# Nanobody design against a bacterial anti-sigma factor antagonist

Target, a bacterial anti-sigma factor antagonist: MKYDVTQKHNVTVIAPEGELDVSNVPELQQAFHQIVNDGKNKVVFDLNNVTYMDSSALGVLVSGLKELRKNNGTLKIANLSGNVERIFKLTRLIKFFETYASTDQAVMAFN

Starting nanobody, numbered sequentially along its chain: QVQLQESGGGLVQAGGSLRLSCAASGNISNIFWFGWYRQAPGKEREFVAAIIFEDLTDYADSVKGRFTISRDNAKNTVYLQMNSLKPEDTAVYYCASDFGAYWGQGTQVTVSS

All structures here are computed models, and the binding outcomes are predicted from them rather than measured.

Step 1. The binder takes two edits: leucine 56 to valine and phenylalanine 99 to asparagine. In CDR2, Leu56 rests on the target's Phe96, while Phe99 in CDR3 covers target Ser55, Leu58, Gly59, Thr91 and Leu93. Predicted affinity is far lower, so the starting design remains the parent. No reliable pose emerges. A small polar residue probably suits the largely nonpolar patch poorly, though neither edit is isolated.

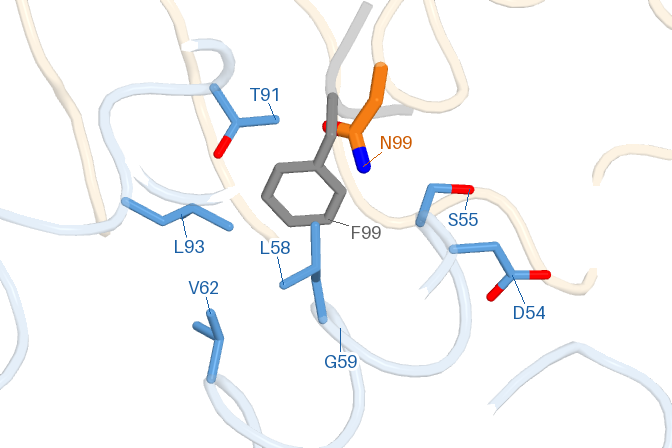
Phenylalanine 99 to asparagine, with the old side chain gray, the new one orange and target residues, including Leu58, Thr91 and Leu93, blue. Here and below, any dashes link polar atoms that lie close in one sampled model; the description keeps to bonds found in a majority of the models.

Step 2. The edit is tyrosine 59 to glycine in CDR2, where the binder's backbone hydrogen-bonds to target Arg92. Predicted affinity is about the same, and the parent stays. The glycine only grazes Arg92, while binder Asp98 gains a hydrogen bond to target Ser55, perhaps offsetting the loss.

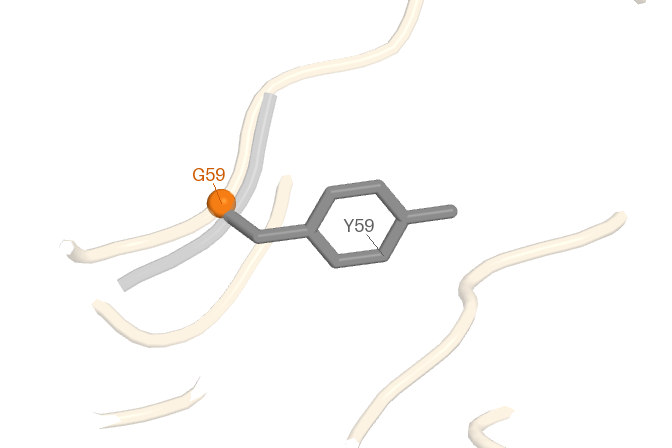
Tyrosine 59 to glycine, with no target residue near enough to draw.

Step 3. Threonine 57 to histidine alters a CDR2 residue that just brushes target Phe96. The variant ranks level with the parent and is not kept. Histidine is equally peripheral, which suggests this side chain contributes little. Binder Phe99 loses contact with target Gly59 at no evident cost.

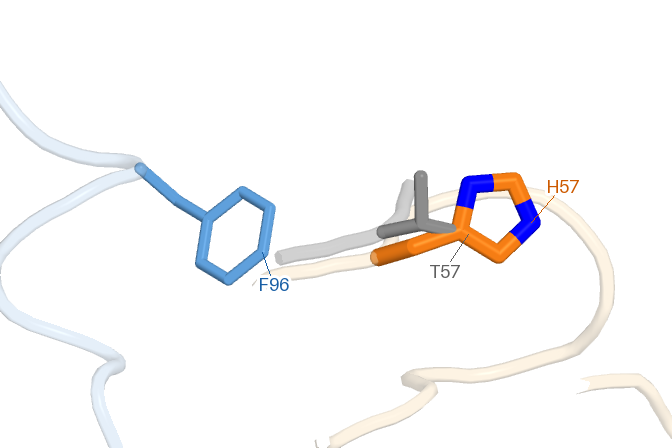
Threonine 57 to histidine, beside target Phe96.

Step 4. Phenylalanine 99 to tryptophan enlarges the binder's ring lying against target Leu58, Gly59, Leu93 and their neighbors. This is predicted to weaken binding, and the edit is dropped. The variant cannot be placed with confidence; the double ring may be too bulky for the site.

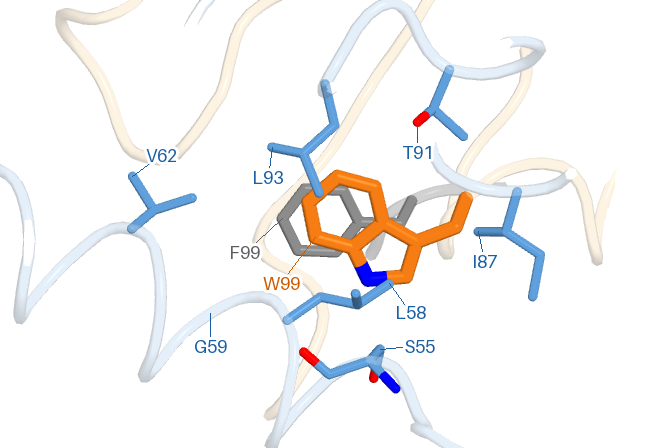
Phenylalanine 99 to tryptophan, among target Leu58, Val62, Ile87 and Leu93.

Step 5. Two CDR2 edits come together: leucine 56 to arginine and aspartate 58 to glutamate. The leucine touches target Phe96, and the aspartate forms a salt bridge with target Arg92 while lying against Lys95 and Phe96. Predicted affinity increases greatly, making this the new parent. Binder Arg56 keeps the Phe96 contact and hydrogen-bonds to the backbone of target Lys95, despite the nearby positive charge of target Arg69. Binder Glu58 lies along Arg92 and Lys95 without the salt bridge. Elsewhere, binder Phe32 gains target Ser63 and binder Phe99 loses target Thr91. Arginine's long chain and polar tip may help, but the gain belongs to the pair.

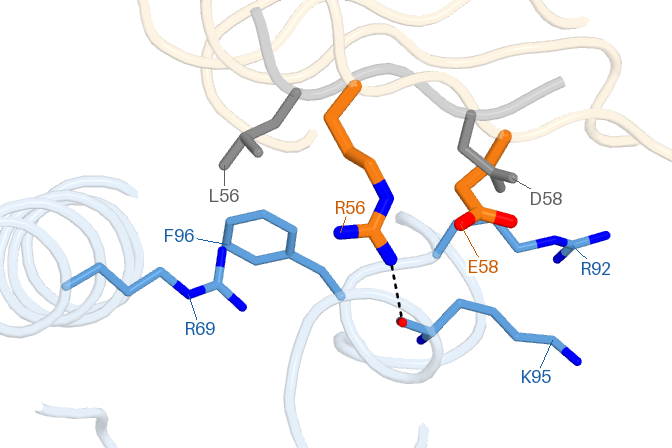
Leucine 56 to arginine and aspartate 58 to glutamate, with target Arg69, Arg92, Lys95 and Phe96.

Step 6. Each binder loop takes an edit: phenylalanine 32 to leucine in CDR1, phenylalanine 53 to arginine in CDR2 and alanine 101 to valine in CDR3. Phe32 touches target Gly59 and Ser63, Phe53 touches target Val62, Lys66 and Phe96, and Ala101 hardly reaches target Ser55. The variant scores far below the parent and is discarded. With no dependable pose, contacts cannot show which edit is responsible.

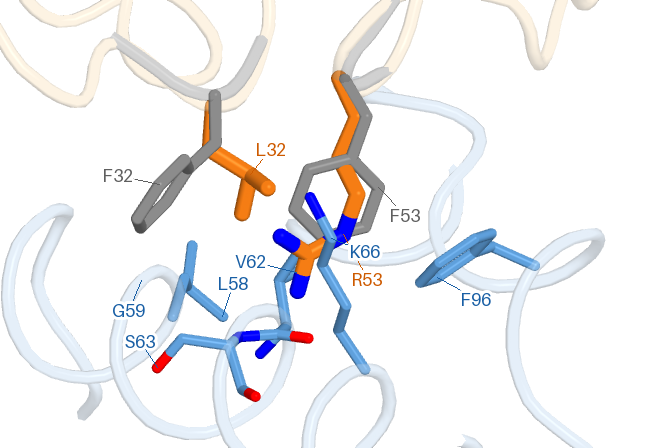
Phenylalanine 53 to arginine and phenylalanine 32 to leucine, laid onto the parent's pose near target Val62, Ser63, Lys66 and Phe96.

Step 7. Phenylalanine 99 to leucine replaces the CDR3 ring that now spans target Ser55, Leu58, Gly59, Val62 and Leu93. Predicted affinity decreases sharply, and the parent stands. The leucine reaches only target Leu58, Thr91 and Leu93, and binder Phe32 shifts from target Ser63 to Val62. Being nonpolar seems insufficient here, as the flat ring covers more of the helix.

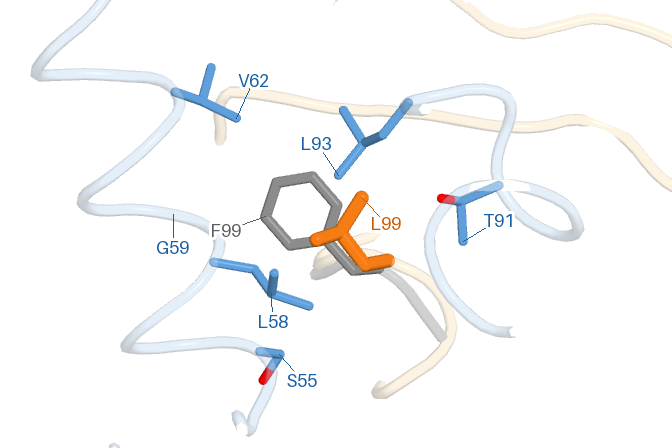
Phenylalanine 99 to leucine, with target Leu58, Gly59, Thr91 and Leu93.

Step 8. Phenylalanine 53 to arginine is made alone, at the binder's contact with target Val62, Lys66 and Phe96. It ranks far worse and is not kept. No convincing pose is found. The likely cost is losing a ring between nonpolar groups while putting a positive charge near Lys66, which could also account for step 6.

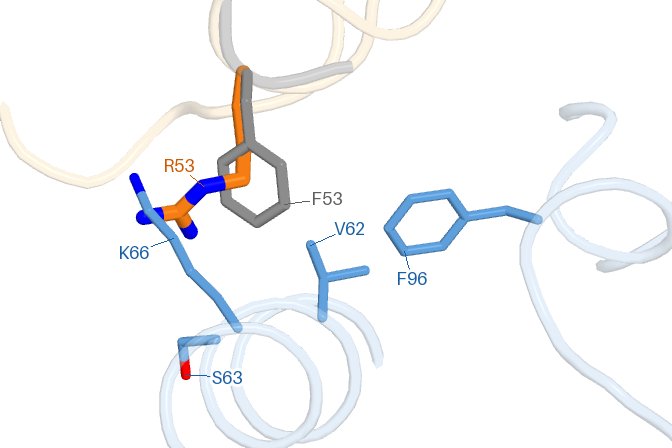
Phenylalanine 53 to arginine, laid onto the parent's pose near target Val62, Lys66 and Phe96.

Step 9. Phenylalanine 32 to leucine is made alone, where CDR1 meets target Gly59 and Ser63. Predicted affinity is higher, and the variant becomes the parent. The leucine sits against target Gly59 and Val62, where a smaller nonpolar side chain may fit the helix more easily. The accompanying edits apparently mask this benefit in step 6.

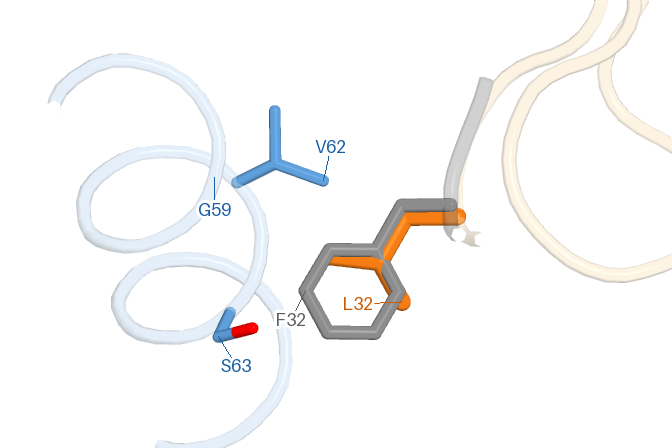
Phenylalanine 32 to leucine, with target Gly59, Val62 and Ser63.

Step 10. The binder's edits are glutamate 58 to serine, tyrosine 59 to phenylalanine and, in CDR3, aspartate 98 to threonine. Glu58 lies against target Arg92 and Lys95, while Tyr59 and Asp98 graze target Arg92 and Ser55, respectively. The combination is predicted to weaken binding greatly and is dropped. Both the serine and the phenylalanine's backbone hydrogen-bond to Arg92, the serine also touches target Phe96, and the threonine stays marginal. Binder Leu32 trades target Gly59 for Ser63, and binder Ile52 gains target Val62. These contacts do not explain the loss.

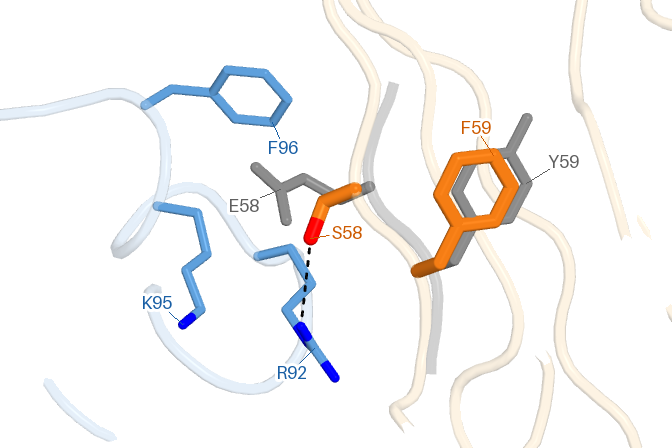
Glutamate 58 to serine and tyrosine 59 to phenylalanine, with target Arg92, Lys95 and Phe96.

Step 11. This step combines glutamate 54 to aspartate, arginine 56 to glutamine and phenylalanine 99 to arginine. Binder Glu54 forms a salt bridge with target Lys66, Arg56 rests on target Phe96 near Arg69, and Phe99 covers the patch around target Leu58. The variant scores far below the parent, which is retained. It has no reliable pose. Burying a charge in the nonpolar patch is a plausible cause, though not separately tested.

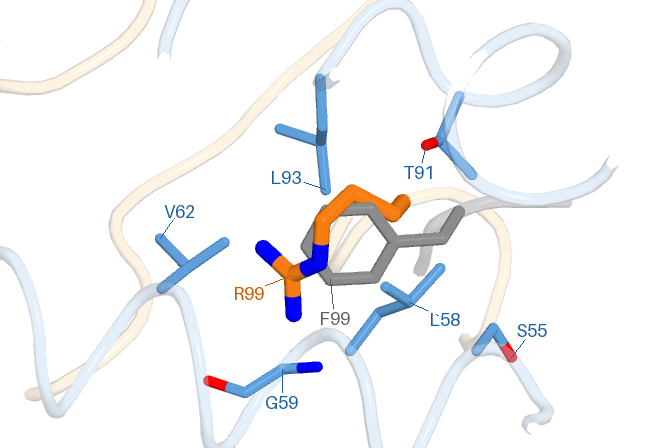
Phenylalanine 99 to arginine, with target Leu58, Val62 and Leu93.

Step 12. On its own, glutamate 54 to aspartate shortens the CDR2 acid paired with target Lys66. The edit is predicted to strengthen binding and is carried forward. The aspartate pairs with target Arg69 instead. Binder Ala50 gains target Phe96, binder Phe53 gains target Leu65, and binder Leu32 moves from target Gly59 to Ser63. The new pairing may let CDR2 settle more snugly.

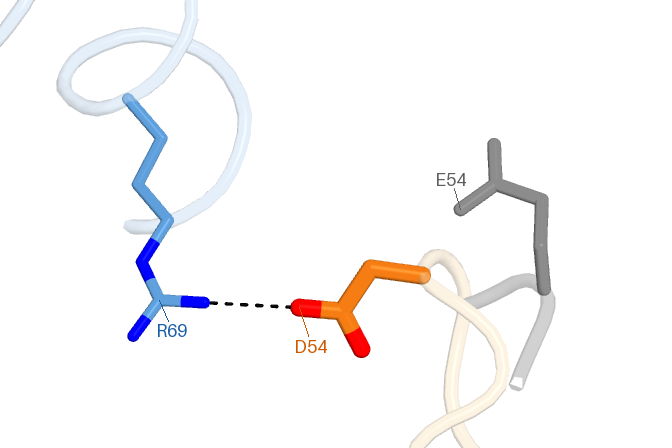
Glutamate 54 to aspartate beside target Arg69, with the earlier binder laid onto the variant's pose.

Step 13. Aspartate 98 to asparagine removes a CDR3 charge in faint contact with target Ser55. Predicted affinity is essentially unchanged, so the parent stays. The contact remains faint, suggesting that this charge matters little.

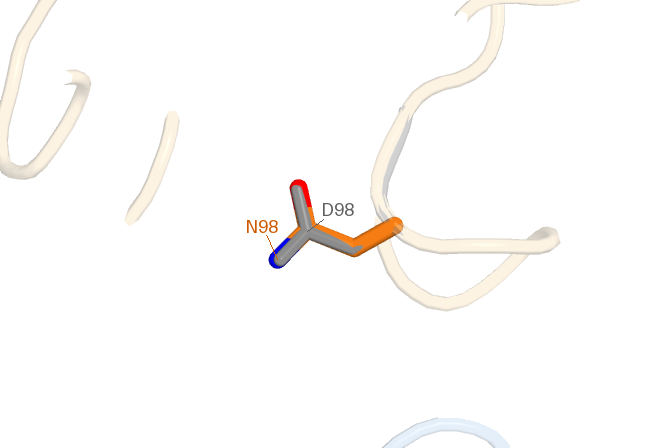
Aspartate 98 to asparagine, with no target residue near enough to draw.

Step 14. Leucine 32 to phenylalanine restores the original CDR1 residue where leucine now touches target Val62 and Ser63. The variant ranks far worse, and leucine is kept. The ring holds both contacts and adds target Lys66, so lost contact is not the explanation. Its bulk may fit awkwardly, consistent with step 9.

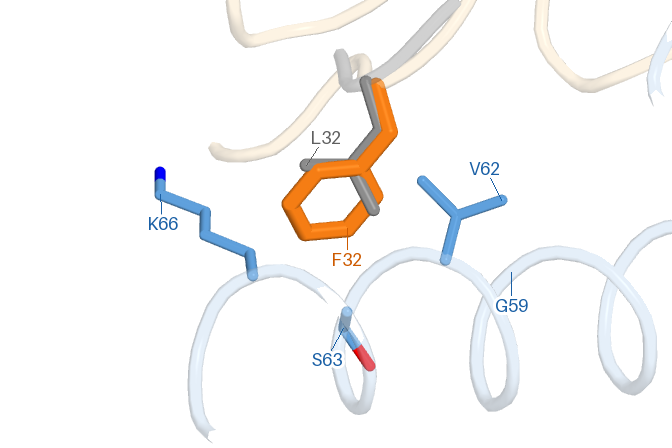
Leucine 32 to phenylalanine, with target Val62, Ser63 and Lys66.

Step 15. Tyrosine 59 to serine is paired with phenylalanine 99 to tryptophan. In this parent, the backbone of Tyr59 hydrogen-bonds to target Arg92, and Phe99 covers target Ser55, Leu58, Gly59, Val62 and Leu93. Predicted affinity is much lower, and neither edit is kept. The serine scarcely reaches Arg92, which gains a salt bridge with binder Glu58. Tryptophan occupies most of the old patch plus target Thr91, but binder Trp33 loses its contact and hydrogen bond with Thr91, and binder Tyr37 loses its bond to the backbone of target Leu90. The larger ring probably disrupts these neighbors, in line with step 4.

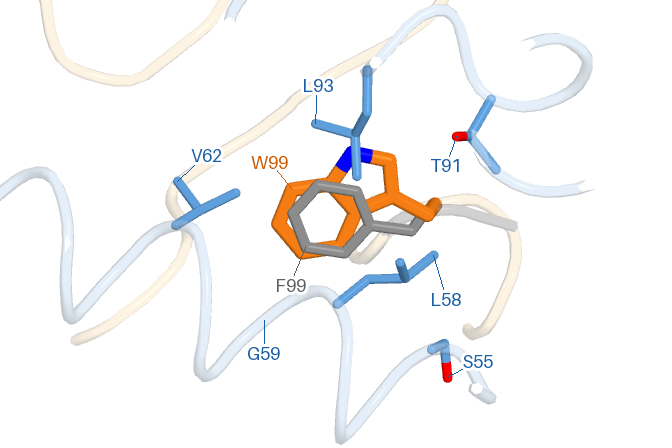
Phenylalanine 99 to tryptophan, with target Leu58, Val62, Thr91 and Leu93.

Step 16. The binder takes isoleucine 52 to leucine in CDR2, with aspartate 98 to asparagine and glycine 100 to leucine in CDR3. Ile52 rests on target Phe96, Asp98 brushes target Ser55, and Gly100 has no lasting contact. The variant scores above the parent and replaces it. Leu52 keeps the Phe96 contact, Asn98 stays peripheral, and Leu100 now reaches target Thr91. That added contact may contribute, and the asparagine alone is neutral in step 13, but neither leucine is isolated.

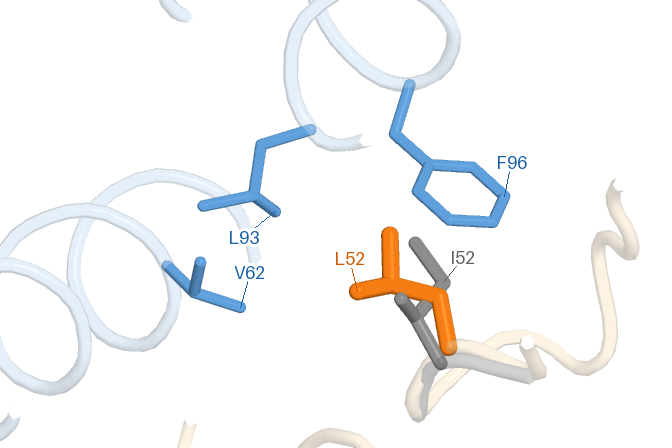
Isoleucine 52 to leucine, with target Val62, Leu93 and Phe96.

Step 17. Arginine 56 to isoleucine replaces a CDR2 residue that sits near target Arg69, lies on target Phe96 and hydrogen-bonds to its backbone. Predicted affinity decreases, and the parent stays. Isoleucine still touches Phe96 but cannot make the hydrogen bond, which seems to be worth more than relief from the like charge.

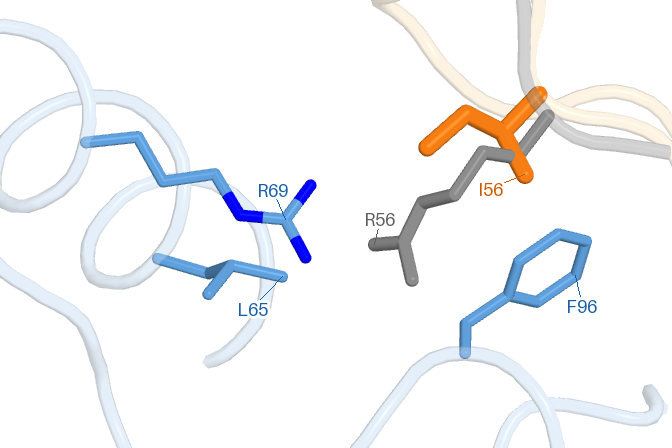
Arginine 56 to isoleucine, with target Leu65, Arg69 and Phe96.

The best design overall comes from step 16 and carries the edits of steps 5, 9, 12 and 16: Leu32, Leu52, Asp54, Arg56, Glu58, Asn98 and Leu100. Its predicted affinity is far higher than the starting design's, and its interface is modeled with confidence.

Final nanobody: QVQLQESGGGLVQAGGSLRLSCAASGNISNILWFGWYRQAPGKEREFVAAILFDDRTEYADSVKGRFTISRDNAKNTVYLQMNSLKPEDTAVYYCASNFLAYWGQGTQVTVSS

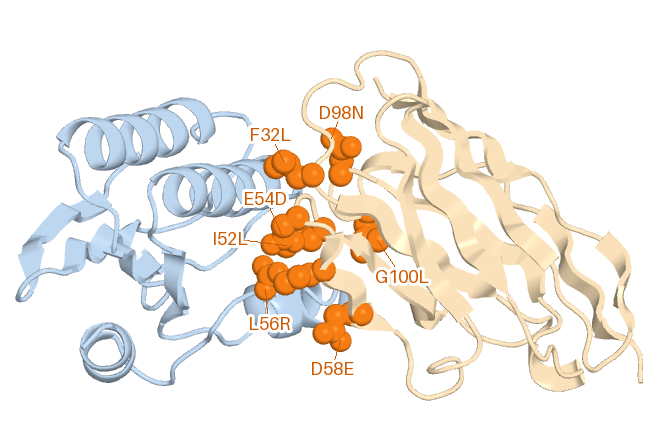
The whole final complex, with the target pale blue, the binder pale orange and side chains that differ from the start as orange spheres.

The predictions favor a binder that covers the target's nonpolar helical surface with closely fitting side chains. Binder Phe99 lies on target Leu58, Gly59, Val62 and Leu93, and binder Phe53 on target Val62, Leu65 and Lys66. Leucine is preferred at binder position 32, and the leucines at 52 and 100 are favored as part of a combination. Around this core, the models favor binder Asp54 paired with target Arg69, and binder Arg56 with Glu58 along target Arg92, Lys95 and Phe96. Binder Trp33, Tyr37 and Phe47, never edited, hold target Thr91, Leu90 and Arg92, respectively, while binder positions 57, 59 and 98 tolerate the single edits tried. The predictions argue against a smaller, larger or polar residue at binder position 99, arginine at 53, phenylalanine at 32, and giving up the hydrogen-bonding side chain at 56.